Designing a minibinder for a plasmid stabilization system protein

The target is a plasmid stabilization system protein from Planctomycetia.

Target sequence: MSFRLNVTNRARDDITRNASWWAENHSLDEALTWYDSVYDQLNELLAFPESHGLAAENDAFPYELREKLVGGKKRTYRAIFTIEGAEIRVLTIRRAAQRAITPDDA

Starting binder: MTEKERKALIKALRRLGLLIYIAIVAVEAYAKEHGPTSDTDRIVSTLKVAFDTVQEATDIAEAMA

The two are predicted to dock like this:
Amino acid sequence: MSFRLNVTNRARDDITRNASWWAENHSLDEALTWYDSVYDQLNELLAFPESHGLAAENDAFPYELREKLVGGKKRTYRAIFTIEGAEIRVLTIRRAAQRAITPDDA
Amino acid sequence: MTEKERKALIKALRRLGLLIYIAIVAVEAYAKEHGPTSDTDRIVSTLKVAFDTVQEATDIAEAMA
């Protein structure tokens, strides 16, 4: 079975907003590099999506939540996703220090 | 379109969308500090349309696979 990746509108907005933070606080070149790397790292989910551990919020959701750390060494982000059949749905991208998400956030 | 060509197109479209978004943020920040004008309002509204258009093109490119 091959998987397909669905980066939701919420997750795309999260990625764009955080990339804009990089441009404002660091440089445009760093923002573009970070932005590309996040999408590359999300595509890595296609290989072994079930190898990534459960998100801390998993018990609060009616379906299984997993997370992959993305971004870089200095500022770590959580890519929160679920697997439904052949679809990997990336629900949101959050900083590791942000509050726990709820079903309404996804 | 080859998979390599499609990936290159998607990467370019994503970067284009990000640059438009950064421009919108910059104009909005200027207008917040100095007060909005008809010119800053028009720039923002025009760029928001461009951003939406690029996002639509990106969605189309992603669905081609």

All structures and binding outcomes here come from prediction rather than measurement.

Trial 1. In the binder, Lys11 rests against target Asp36, Tyr21 lies on target Thr16, Arg17 and Ser20, and Ala61 has no lasting contact. Do Lys11Arg, Tyr21Phe and Ala61Val hold the target more firmly than the starting design does?

Prediction: No, about as firmly, so the start remains the running best. Arg11 forms salt bridges with target Asp36 and Asp40, Phe21 keeps the tyrosine's contacts, and Val61 stays clear. Binder Arg14 loses its backbone hydrogen bond to target Tyr35, so gains and losses may cancel.

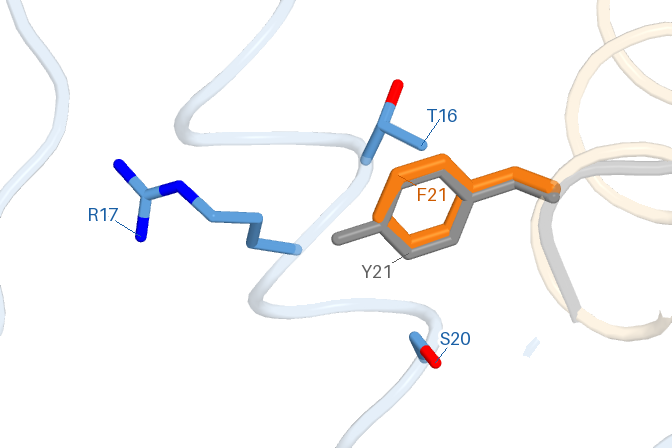
Tyr21Phe beside target Thr16, Arg17 and Ser20, with the old side chain gray, the new one orange and target residues blue. Throughout, dashed lines are the polar contacts of just the one model drawn; the text counts only contacts that most of the models share.

Trial 2. Binder Arg14 lies against target Tyr35 and Tyr39, with a backbone hydrogen bond to Tyr35, while binder Leu19 touches target Leu28. What is the expected outcome of Arg14Glu with Leu19Ile?

Prediction: Probably diminished binding, and both are dropped. Glu14 leaves the tyrosines to pair with target Arg12, which loses its salt bridge to binder Asp59. Ile19 shifts to target Leu32. The new charge pair may be poor compensation for the aromatic contacts.

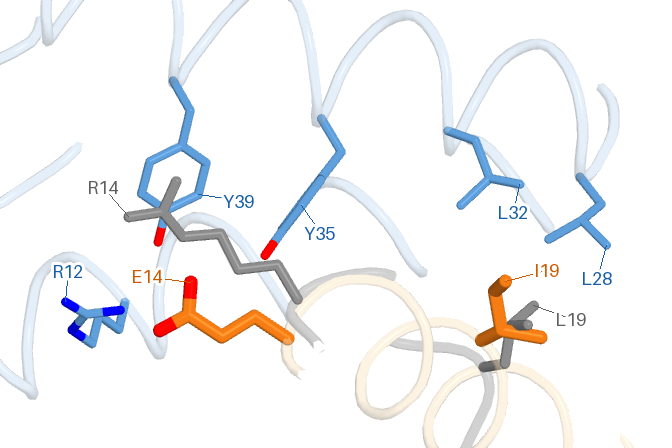
Arg14Glu and Leu19Ile with target Arg12, Leu28, Leu32, Tyr35 and Tyr39.

Trial 3. Binder Arg14 covers the target's two tyrosines, Leu18 sits against target Ala19 and Tyr35, and Glu62 pairs with target Arg12. Should Arg14Tyr, Leu18Phe and Glu62Arg leave binding intact, or change it?

Prediction: Change it, much for the worse, and none is kept. No reliable bound arrangement emerges. The rings may crowd the interface, and Arg62 could repel target Arg12, but these effects cannot be separated.

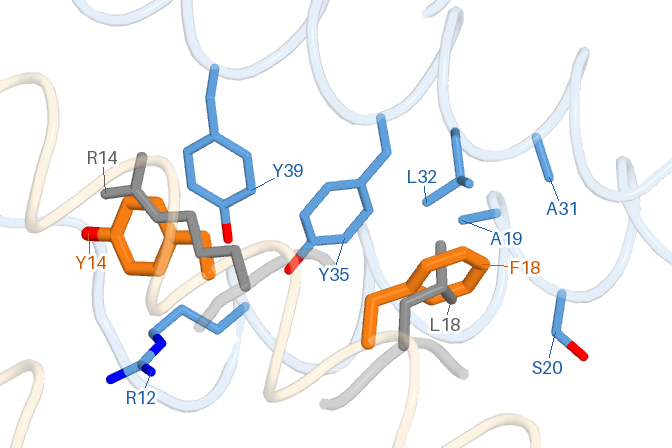
Leu18Phe and Arg14Tyr with target Arg12, Ala19, Ser20, Leu32, Tyr35 and Tyr39.

Trial 4. Binder Arg15 lies along target Leu32 and forms a salt bridge with Asp36. Does Arg15Leu grip the target more firmly than the running best?

Prediction: No, less firmly, so Arg15 stays. Leu15 touches target Tyr35 instead. Arginine probably fits because it offers both a carbon stem for Leu32 and a positive tip for Asp36.

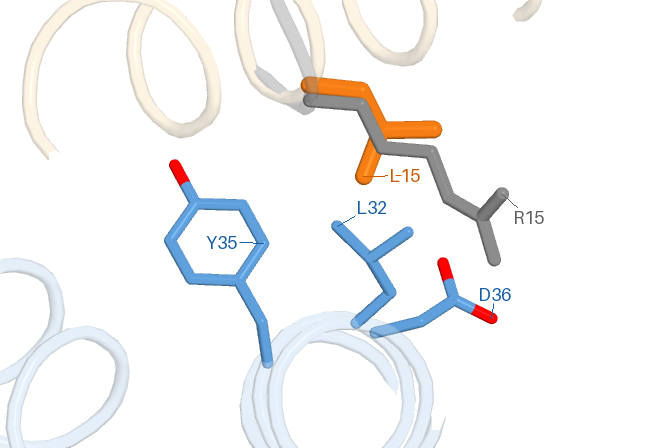
Arg15Leu with target Leu32, Tyr35 and Asp36.

Trial 5. Binder Arg14 contacts target Tyr35 and Tyr39, and Glu62 pairs with target Arg12. How is binding expected to respond to Arg14Tyr with Glu62Asp?

Prediction: It probably weakens, and the pair is discarded. Tyr14 preserves the arginine's contacts and also touches target Arg12, but Asp62 loses the salt bridge, perhaps being too short. Either mutation could be responsible.

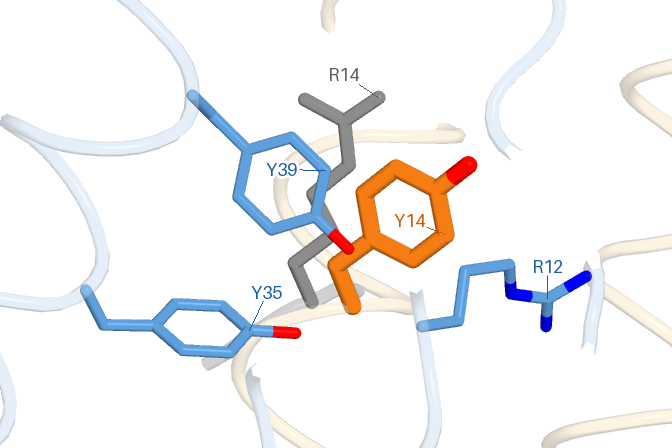
Arg14Tyr with target Arg12, Tyr35 and Tyr39.

Trial 6. Binder Lys11 rests against target Asp36. Should Lys11Arg alone preserve binding or alter it?

Prediction: Alter it for the better, giving a new running best. Arg11 keeps that contact and adds salt bridges to target Asp36 and Asp40. Its broad charged tip probably spans these acids, a helical turn apart, more readily than lysine's does.

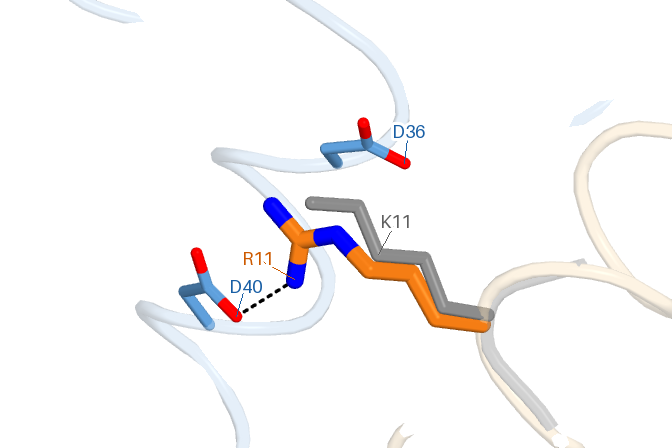
Lys11Arg with target Asp36 and Asp40.

Trial 7. Binder Arg15 engages target Leu32 and Asp36, and Tyr21 lies on target Thr16 and Ser20. Do Arg15Val and Tyr21Val bind more tightly than the running best?

Prediction: No, far less tightly, and neither is retained. The complex cannot be modelled with confidence. Valine plausibly lacks the reach and charge needed at 15 and the broad surface useful at 21.

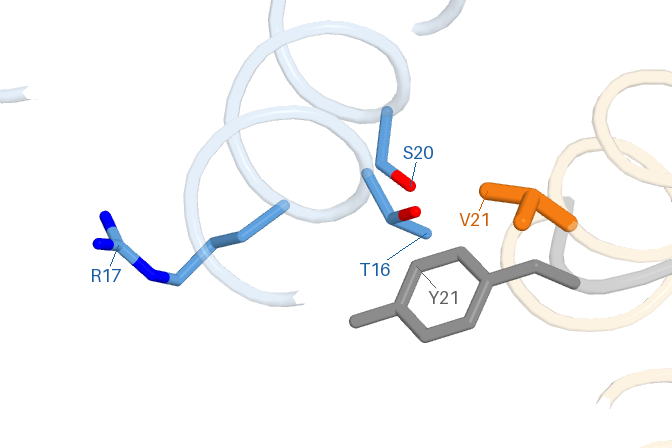
Tyr21Val with target Thr16, Arg17 and Ser20.

Trial 8. Binder Arg14 lies on target Tyr35 and Tyr39, while Val25 only grazes target Ser20. What outcome is expected from Arg14Ile with Val25Phe?

Prediction: Probably much poorer binding, so both are dropped. There is no dependable docking to inspect. Losing the long arginine could be the cause, as could adding a bulky ring at 25.

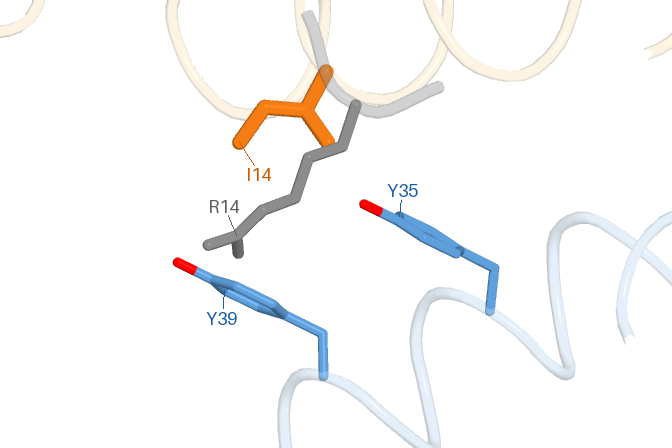
Arg14Ile with target Tyr35 and Tyr39.

Trial 9. Binder Ile22 touches target Ser20 and Ala23, while Glu33 and Thr58 have no lasting target contact. Should Ile22Val, Glu33Arg and Thr58Val leave binding intact, or change it?

Prediction: Leave it about intact, and the running best stands. Val22 keeps only Ala23, Arg33 stays clear, and Val58 brushes target Arg12. Binder Leu18 gains target Leu32 and binder Phe51 gains target Thr16, perhaps offsetting the loss of Glu62's salt bridge.

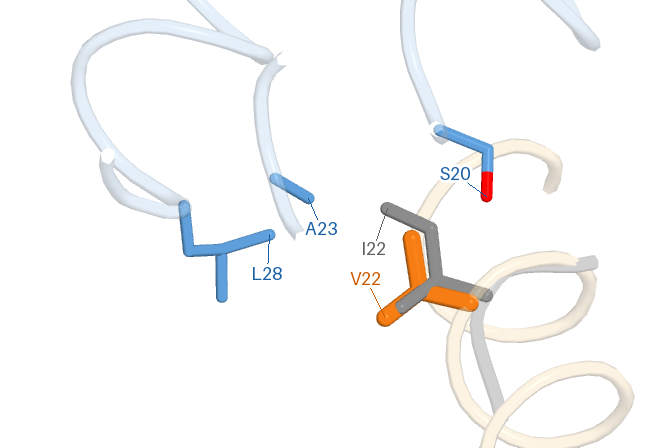
Ile22Val with target Ser20, Ala23 and Leu28.

Trial 10. Binder Ile22 again starts on target Ser20 and Ala23, with Ala57 and Thr58 making no lasting contact. Do Ile22Val, Ala57Leu and Thr58Val hold the target more firmly than the running best?

Prediction: Yes, more firmly, and all three are carried forward. Val22 touches only Ala23, while Leu57 and Val58 remain off the target. Binder Leu18 again gains target Leu32, this time without Glu62 losing its salt bridge. The helix may seat better, though no single mutation can be credited.

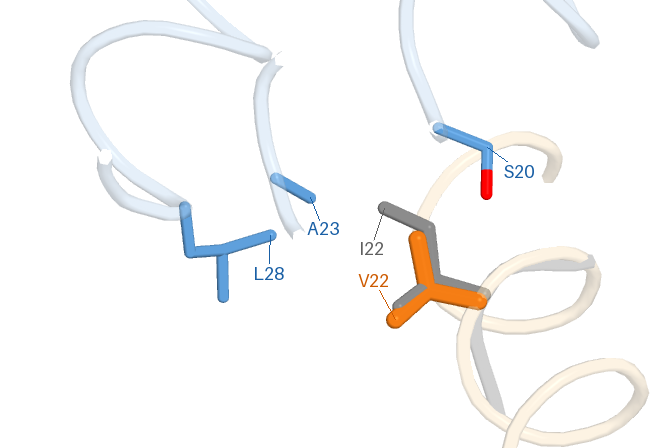
Ile22Val with target Ser20, Ala23 and Leu28.

Trial 11. Binder Arg14 lies on target Tyr35 and Tyr39, and Leu18 now nestles among target Ala19, Ala31, Leu32 and Tyr35. What is the expected outcome of Arg14Gln with Leu18Val?

Prediction: Probably a large drop in binding, so neither stays. Gln14 hydrogen-bonds to Tyr35 but leaves Tyr39, Val18 loses Ala31 and Leu32, and binder Arg11 no longer nestles against target Asp36. The shorter side chains seem to underfill this hydrophobic patch.

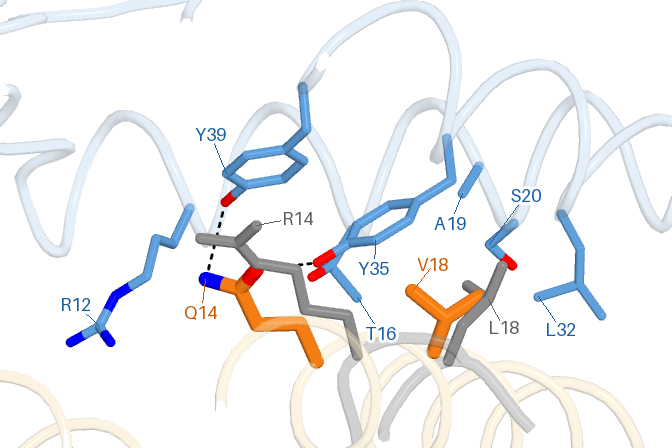
Leu18Val and Arg14Gln with target Arg12, Thr16, Ala19, Ser20, Leu32, Tyr35 and Tyr39.

Trial 12. Binder Asp59 forms a salt bridge with target Arg12. Should Asp59Glu preserve binding or alter it?

Prediction: Roughly preserve it, and Asp59 stays. Glu59 gives up the bridge and just grazes target Asn9, while binder Arg14 comes near the likewise positive target Arg12. That bridge appears dispensable.

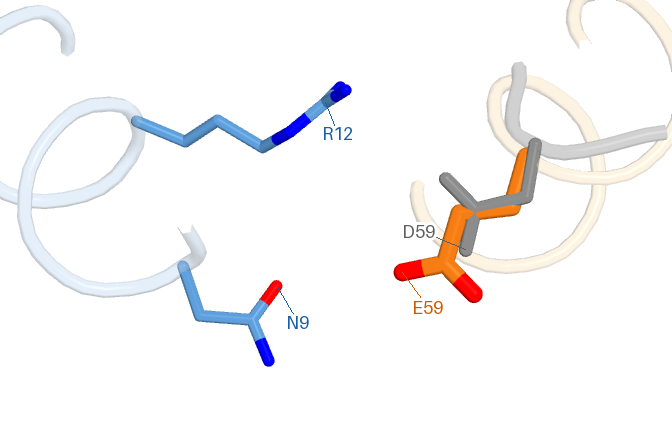
Asp59Glu with target Asn9 and Arg12.

Trial 13. Binder Arg14 rests on target Tyr35 and Tyr39. Does Arg14Gln alone bind more firmly than the running best?

Prediction: No, far less firmly, so Arg14 remains. Gln14 touches both rings and adds a backbone hydrogen bond to Tyr35, although binder Arg11 loses its packing against target Asp36. The contacts hardly explain so large a fall, but arginine's positive charge may favor the aromatic faces. This also shows that Leu18Val need not have caused the drop in trial 11.

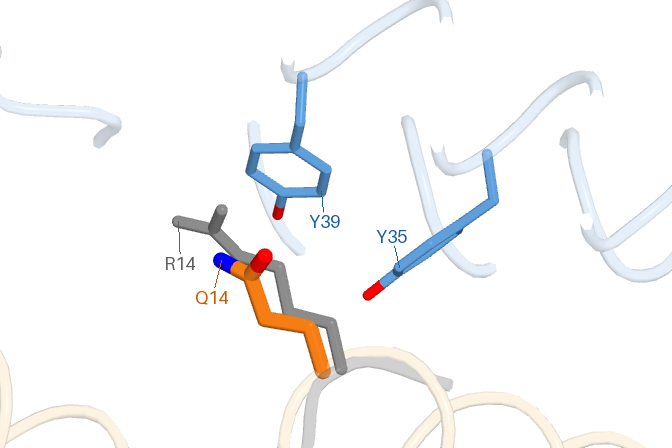
Arg14Gln with target Tyr35 and Tyr39.

Trial 14. Binder Arg11 bridges target Asp36 and Asp40, Arg14 covers the target's tyrosines, and Leu19 touches target Leu28. How should Arg11Trp, Arg14Phe and Leu19Ala affect binding?

Prediction: They probably weaken it greatly, and all are discarded. No trustworthy complex is obtained. Removing positive charge near the acidic patch while trimming a hydrophobic contact may be too much at once.

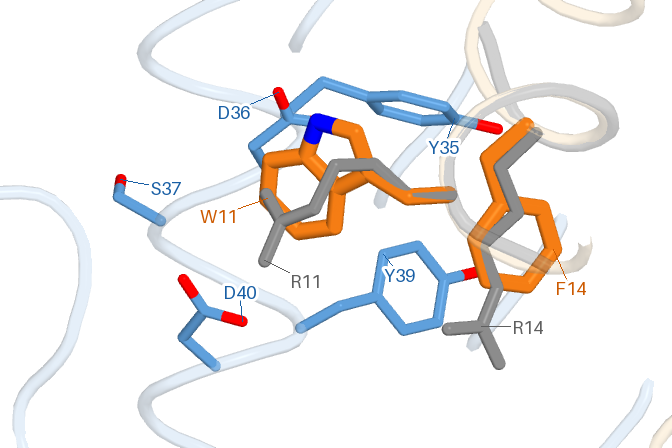
Arg11Trp and Arg14Phe laid onto the earlier design's pose, with target Tyr35, Asp36, Ser37, Tyr39 and Asp40.

Trial 15. Binder Arg11 pairs with target Asp36 and Asp40, and Asp59 with target Arg12. Should Arg11Lys with Asp59Glu leave binding intact, or change it?

Prediction: Leave it about intact, and the running best is unchanged. Lys11 keeps a salt bridge to Asp36 but loses Asp40, and Glu59 has no lasting partner. Positive charge at 11 seems to matter more here than reaching both acids.

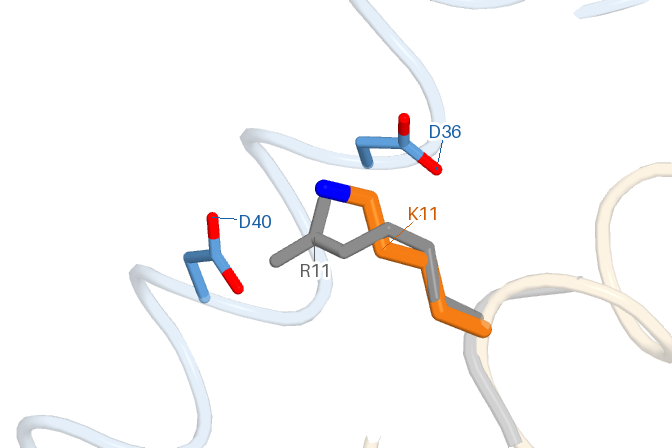
Arg11Lys with target Asp36 and Asp40.

Trial 16. Binder Val49 makes no lasting target contact, and Asp59 pairs with target Arg12. Do Val49Lys and Asp59Gln hold the target more firmly than the running best?

Prediction: Yes, more firmly, and both are carried forward. Gln59 trades the salt bridge for a hydrogen bond to target Asn9, even as binder Arg14 nears the like charge of target Arg12. The amide may suit Asn9 better than an acid does, but Lys49, though off the interface, could contribute indirectly.

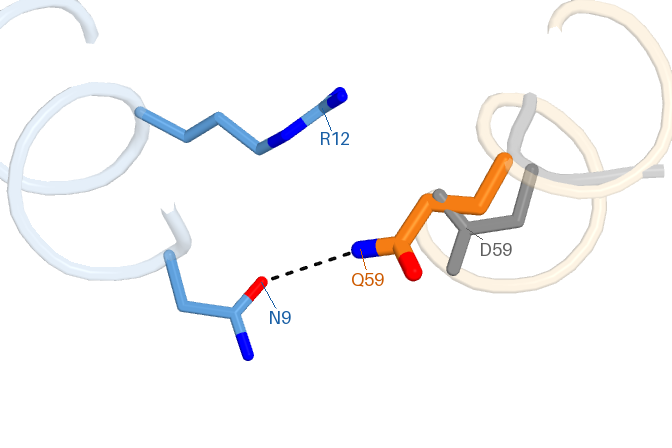
Asp59Gln with target Asn9 and Arg12.

Trial 17. Binder Arg11 bridges target Asp36 and Asp40, and Phe51 rests on target Thr16. What is the expected outcome of Arg11His with Phe51Thr?

Prediction: Probably much weaker binding, so neither is kept. His11 offers only a hydrogen bond to Asp36, and Thr51 loses touch with the target. Binder Arg14 leaves target Tyr39, and binder Leu18 slips from target Ala31 and Leu32 toward Thr16. Lost charge and bulk may together unseat the helix.

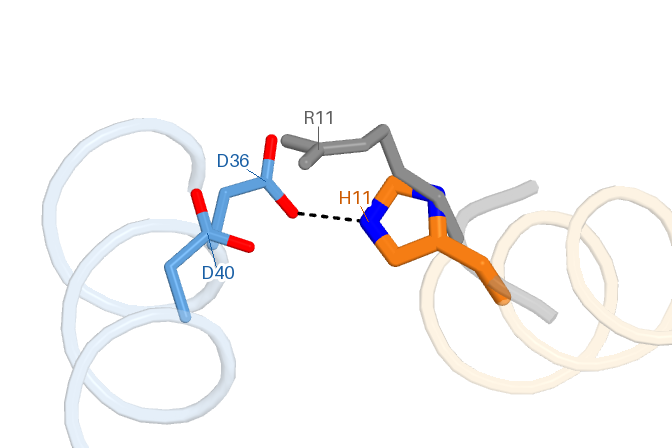
Arg11His with target Asp36 and Asp40.

Trial 18. Binder Arg14 lies on target Tyr35 and Tyr39 near Arg12, and Gln59 hydrogen-bonds to target Asn9. Should Arg14Met with Gln59Glu preserve binding or alter it?

Prediction: Alter it, much for the worse, and both are dropped. Met14 touches both tyrosines and Arg12, with a backbone hydrogen bond to Tyr35, but Glu59 loses Asn9. Binder Leu18, Tyr21 and Phe51 also shed contacts. Since glutamate at 59 was tolerated earlier, the missing arginine is the likelier cause.

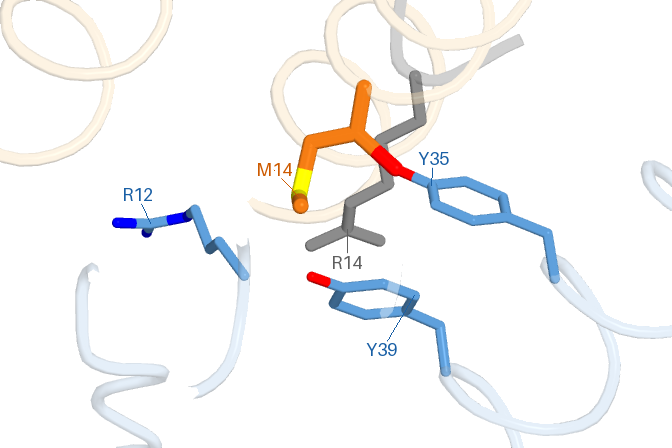
Arg14Met with target Arg12, Tyr35 and Tyr39.

The best design overall comes from trial 16 and carries Lys11Arg, Ile22Val, Val49Lys, Ala57Leu, Thr58Val and Asp59Gln. Its interface is modelled with confidence, and it is predicted to bind far better than the start.

Final binder: MTEKERKALIRALRRLGLLIYVAIVAVEAYAKEHGPTSDTDRIVSTLKKAFDTVQELVQIAEAMA

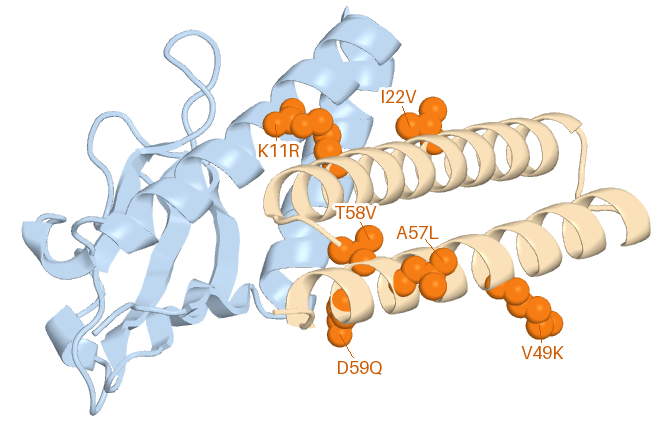
The final complex, with the target pale blue, the binder pale orange and side chains that differ from the start as orange spheres.

For this target, the predictions favor positive side chains on the binder's first helix: arginine at 11, or sometimes lysine, facing target Asp36 and Asp40; arginine at 14 over target Tyr35 and Tyr39; and arginine at 15 for target Leu32 and Asp36. Alongside them, they favor leucine at 18 among target Ala19, Ala31, Leu32 and Tyr35, leucine at 19 against target Leu28, and an aromatic ring at 21 over target Thr16, Arg17 and Ser20. On the second helix, the favored design places Phe51 on target Thr16, Gln59 by Asn9 and Glu62 by Arg12.

The predictions most consistently disfavor replacing binder Arg14, even when the substitute keeps its contacts. They also disfavor uncharged residues at 11 or 15 and, on the weaker evidence of combined mutations, resizing Leu18, shrinking the rings at 21 or 51, or changing Glu62.